Scientist: The target is a winged helix-turn-helix domain-containing protein from Pseudomonadota: MTARLRYQVRIMLDDKIALGPGKASLLEAIGRHGSISAAAREMGMSYTRAWALVDAMNRCFRQPLVLTVTGGKRGGGAEVSEAGYEVLRQYRAMEAAADGALEGLFDAMRPSLRDRPDLPEESSR

The starting design is a 66-residue minibinder: MRITIRPERDDDGEIDAIEIIFEKDGEELGILLIEVGAEIEIYAYLGDKVRRIDAAEAIRLVREFL

How does it sit?

Colleague: Its strands lie against the target's helix spanning Y47 to R59, with acidic side chains meeting target R49 and R59. A binder loop reaches target Q8, R10 and P21. All structures here are models, so every binding effect is a prediction rather than a measurement.

Scientist: The first candidate has Y45L and K49R. Binder Y45 rests against target Y47 and T48, while K49 has no lasting partner. Beneficial, detrimental or neutral?

Colleague: Beneficial, by prediction, so both replacements enter the running best. L45 meets target R74, and binder R49 hydrogen-bonds to the target's T70 backbone. Binder E28 and D48 also engage that loop, which may explain the gain.

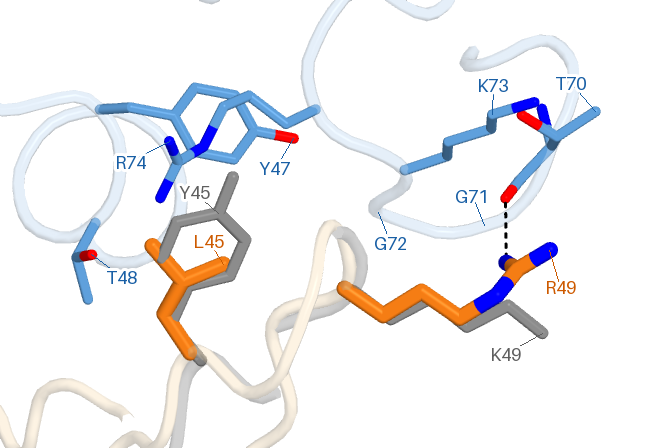
Y45L and K49R near target Y47, T48 and T70 to R74, with old side chains gray, new ones orange and target residues blue. In every panel, a dashed line is a polar contact in that particular model; the text counts only contacts that most of the models share.

Scientist: Binder D11 contacts target Q8, P21 and G22, and L45 contacts target R74. Is binding lost with D11G and L45V?

Colleague: Yes, predicted binding declines sharply. No reliable placement emerges, so the contacts cannot explain why.

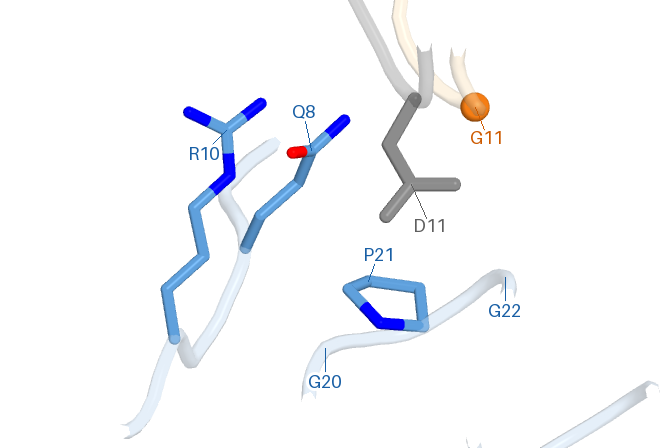
D11G laid onto the earlier pose, near target Q8, R10 and G20 to G22.

Scientist: Binder D10 and A17 only graze target R49. Do D10N and A17I improve binding?

Colleague: No, it is predicted to be far worse. I17 presses against target R49, which trades its salt bridge with binder E35 for one with E8. Binder E28 also loses target R74. Added bulk may disturb the charge pairing.

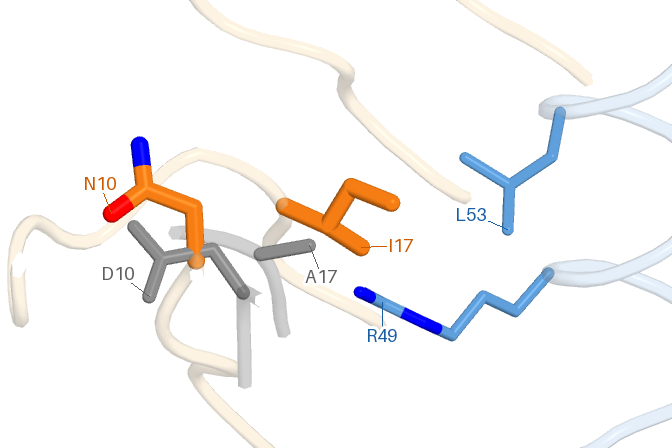
A17I and D10N near target R49 and L53.

Scientist: D11T changes that loop aspartate again, and E19R replaces a hydrogen-bond partner of target S46. The effect?

Colleague: Negative, the models suggest. T11 bonds to target R6 and Q8 but leaves P21 and G22. R19 still bonds to target S46, though its positive charge may be unwelcome near target R49.

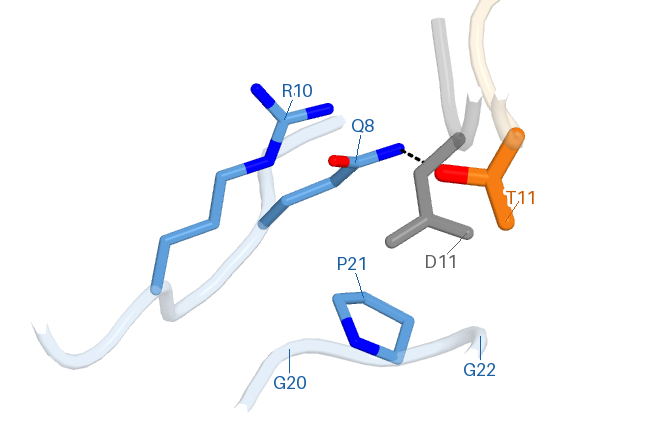
D11T near target Q8, R10 and G20 to G22.

Scientist: Binder E8 contacts target S46 and R49, and R9's backbone bonds to that arginine. Is E8V with R9D better, worse or the same as the running best?

Colleague: Worse, as modelled. V8 still touches target R49, but the hydrogen bonds at both positions disappear, a plausible cost.

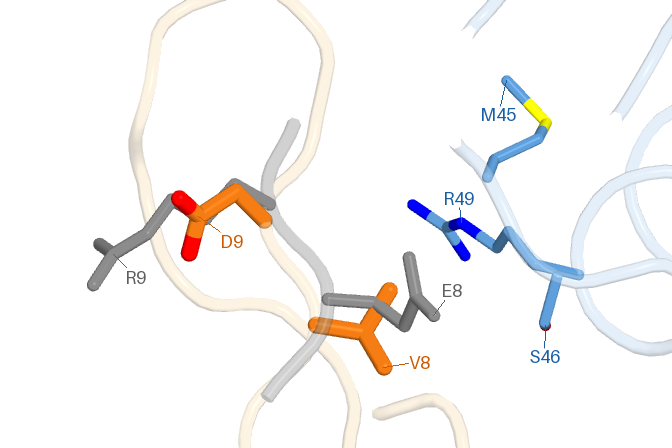
E8V and R9D near target M45, S46 and R49.

Scientist: Binder A38 touches target D15, while D48 touches target K73 and pairs backbones with R74. Which label fits A38R with D48Y?

Colleague: Detrimental, by prediction. R38 stays against target D15, and Y48 against K73 and R74. But backbone bonds to target G72 and R74 vanish, so the ring may unseat that loop.

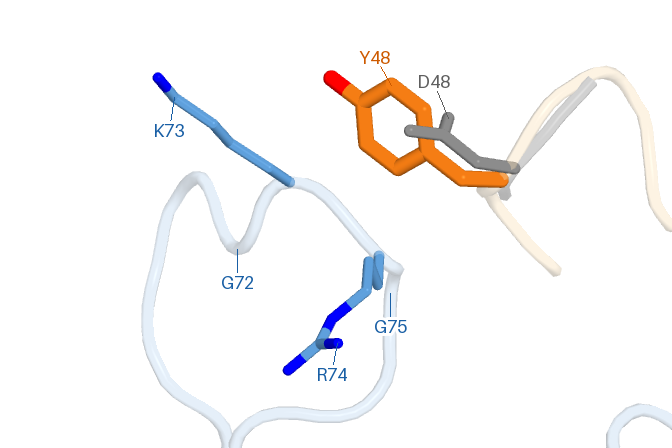
D48Y near target G72, K73, R74 and G75.

Scientist: Take E8, beside target S46 and R49, and A38, beside target D15. Is binding lost with E8Y and A38G?

Colleague: No, a gain is predicted, and both join the running best. Y8 lies against target M45 and R49 and hydrogen-bonds to S46, while binder R6 reaches the target's G44 backbone. G38 scarcely meets target D15. The ring and hydroxyl look useful, though their effect isn't isolated.

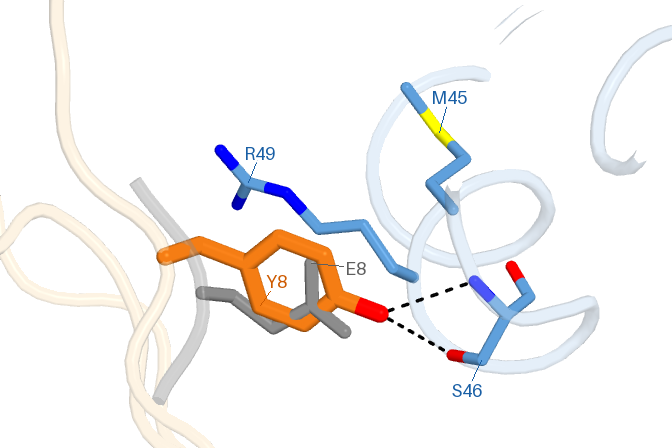
E8Y near target M45, S46 and R49.

Scientist: Binder R6 now bonds to target G44, and E41 forms salt bridges with target K16 and R59. Do R6I and E41H help?

Colleague: No, expected binding is worse. I6 finds no regular partner, and H41 touches target R59 without a salt bridge. Either loss could be responsible.

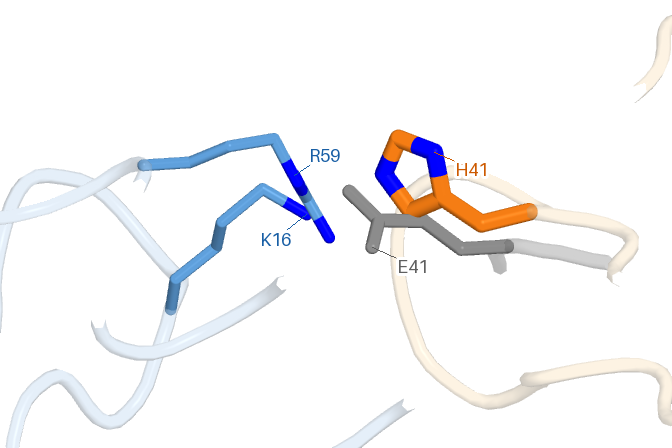
E41H near target K16 and R59.

Scientist: What is the effect of E19Y alone, replacing the glutamate bonded to target S46?

Colleague: Strongly negative, in the prediction. Y19 rests against S46 without that bond. Binder R6 loses target G44 and Y8 loses target M45, suggesting the ring crowds its neighbours.

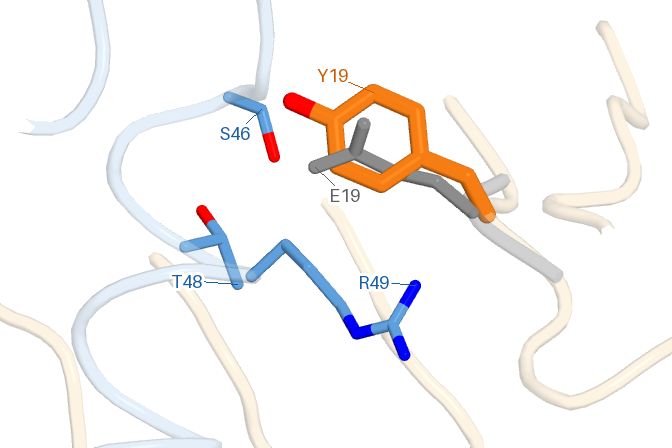
E19Y near target S46, T48 and R49.

Scientist: Binder Y8 contacts target M45, S46 and R49, and L33 touches target T48 and R49. How does Y8E with L33Q compare?

Colleague: It is computed to be worse. Q33 keeps leucine's partners, but E8 retains only target R49, and binder R6 loses target G44. Losing tyrosine is the likelier cause.

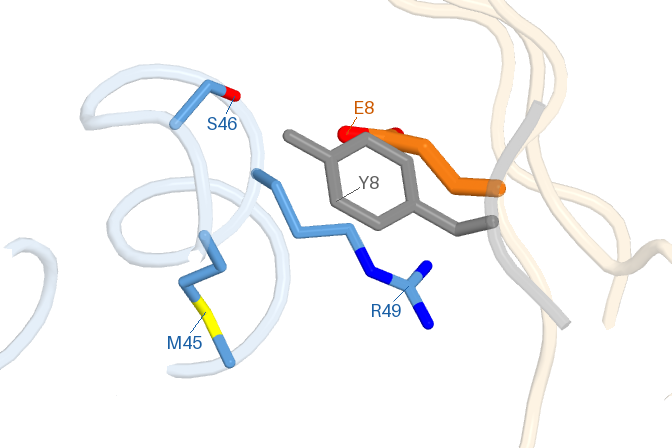
Y8E near target M45, S46 and R49.

Scientist: Binder D16 has a salt bridge to target R49, and L45 now just brushes target T48 and R74. Which label for D16S with L45R?

Colleague: Roughly neutral, by prediction, so the running best stands. S16 hydrogen-bonds to target R49, perhaps substituting for the bridge, and R45 only skims target Y47 and T48.

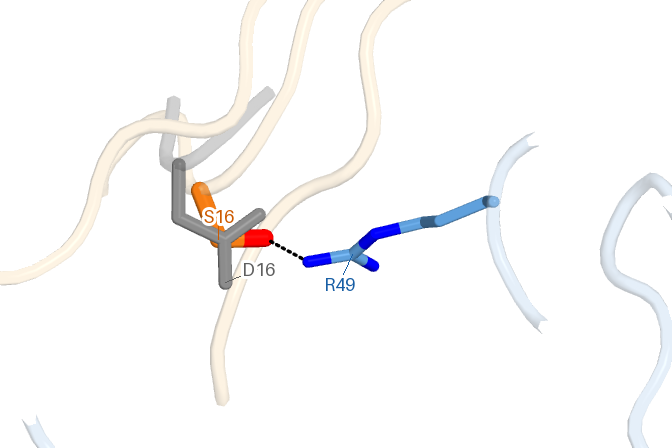
D16S near target R49.

Scientist: Binder G30 has no consistent target contact. Is binding lost with G30S?

Colleague: No, predicted binding improves, and S30 joins the running best. Its hydroxyl bonds to target T48, and binder D11 regains target P21 and G22. A small polar side chain apparently supplies a partner that glycine cannot.

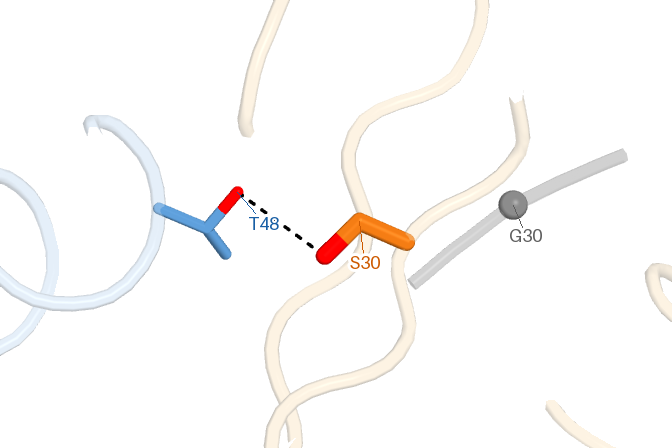
G30S near target T48.

Scientist: Binder R6 holds target G44, and Y8 holds target M45, S46 and R49. Do R6L and Y8L improve binding?

Colleague: No, the models make it worse. L6 has no persistent contact, L8 keeps only target R49, and binder E19 loses its bond to target T48. Leucine side chains cannot hydrogen-bond, which probably matters here.

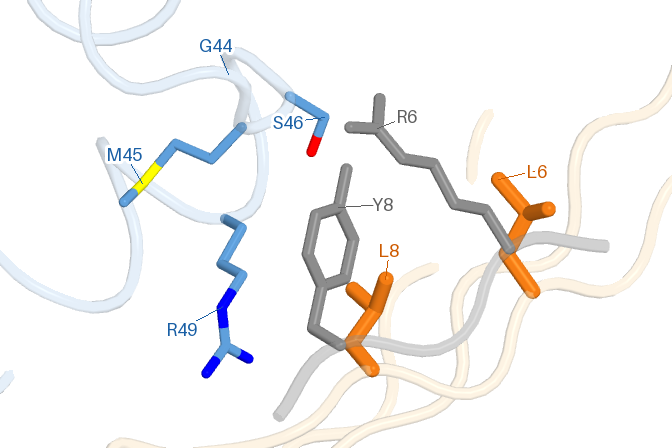
Y8L and R6L near target G44, M45, S46 and R49.

Scientist: Binder L32 sits against target T48 and R49, and G37 lightly touches target D15 and K16. What is the effect of L32E with G37D?

Colleague: Strongly negative, as computed. E32 bonds to target S46, while D37 bonds to target I17 and forms a salt bridge with K23. But the binder shifts, and Y8 and R6 lose their bonds to target S46 and G44. The new contacts seem to come at the expense of the fit.

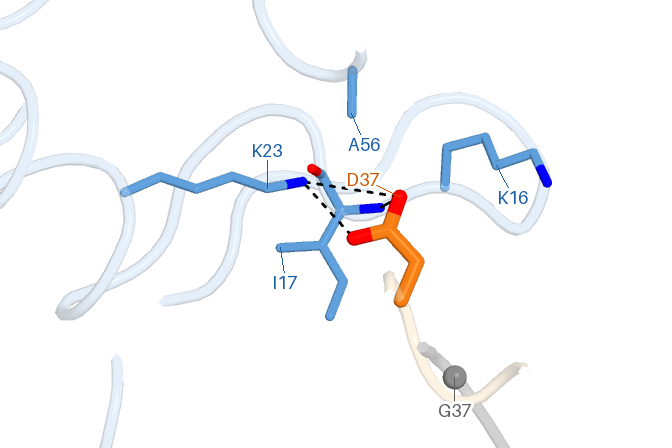
G37D near target K16, I17, K23 and A56, with the old binder laid onto the new pose.

Scientist: Binder E19 bonds to target S46 and T48. Is E19L better, worse or the same?

Colleague: Worse, by prediction. L19 hardly reaches either, and binder Y8 loses a bond to target S46, as does S30 to target T48. Glutamate may organize this polar cluster.

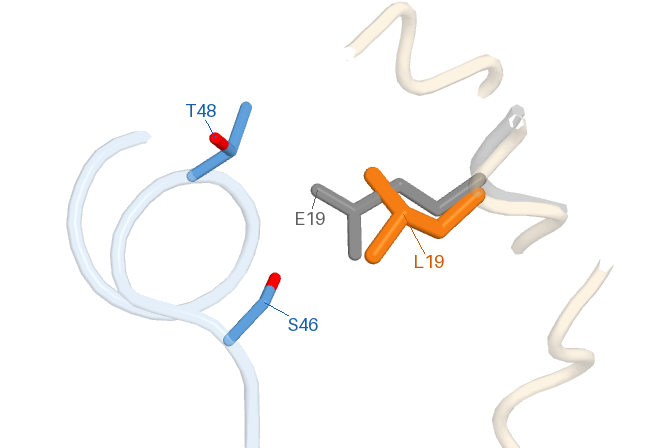
E19L near target S46 and T48.

Scientist: Binder Y8 meets target M45, S46 and R49, and D11 meets target Q8, P21 and G22. Which label for Y8F with D11G?

Colleague: Detrimental, the models indicate. F8 keeps the ring contacts but no longer bonds to target S46. G11 bonds through its backbone to target R6 and Q8, leaving P21 and G22, and binder S30 loses target T48. The missing hydroxyl or carboxylate could each contribute.

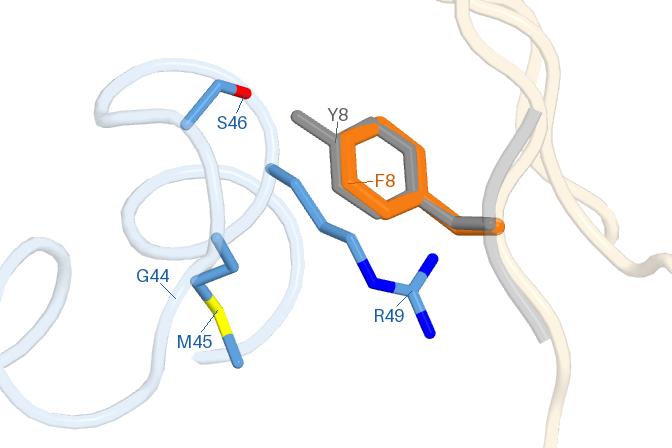
Y8F near target G44, M45, S46 and R49.

Scientist: Which design is best overall?

Colleague: The one carrying E8Y, G30S, A38G, Y45L and K49R. It is predicted to bind far better than the start, with a confidently modelled interface.

Its sequence is: MRITIRPYRDDDGEIDAIEIIFEKDGEELSILLIEVGGEIEIYALLGDRVRRIDAAEAIRLVREFL

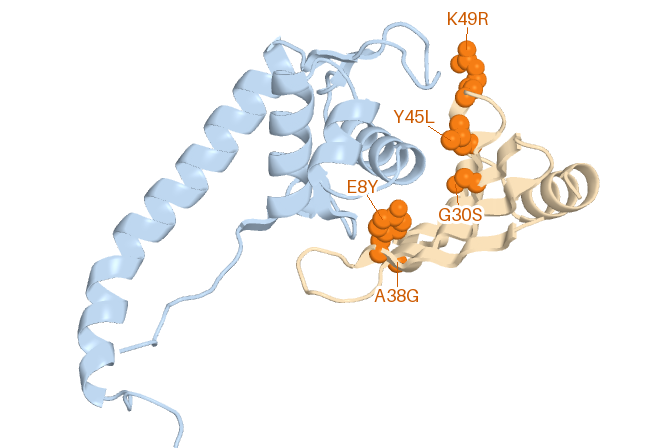
The final complex, with the target pale blue, the binder pale orange and side chains that differ from the start as orange spheres.

Scientist: What does this target want from a binder?

Colleague: The predictions favor hydrogen-bond partners around target G44, S46 and T48: arginine at binder position 6, tyrosine at 8, glutamate at 19 and serine at 30. Single replacements support 19 and 30; the other evidence comes from paired changes.

Binder L32, I34, V36, Y43 and V50 provide nonpolar or aromatic cover along the target helix. Binder D48, R49 and V50 hold the target's T70 to R74 loop, largely through its backbone. Acidic binder D12 and E41 meet target R10 and R59, and D11 fits beside target P21 and G22. Positions 16 and 45 appear to allow some variation.

The predictions argue against tyrosine or leucine at 19 and, less certainly, against removing Y8 or D11, adding bulk at 17 or 48, or placing acids at 32 and 37 together.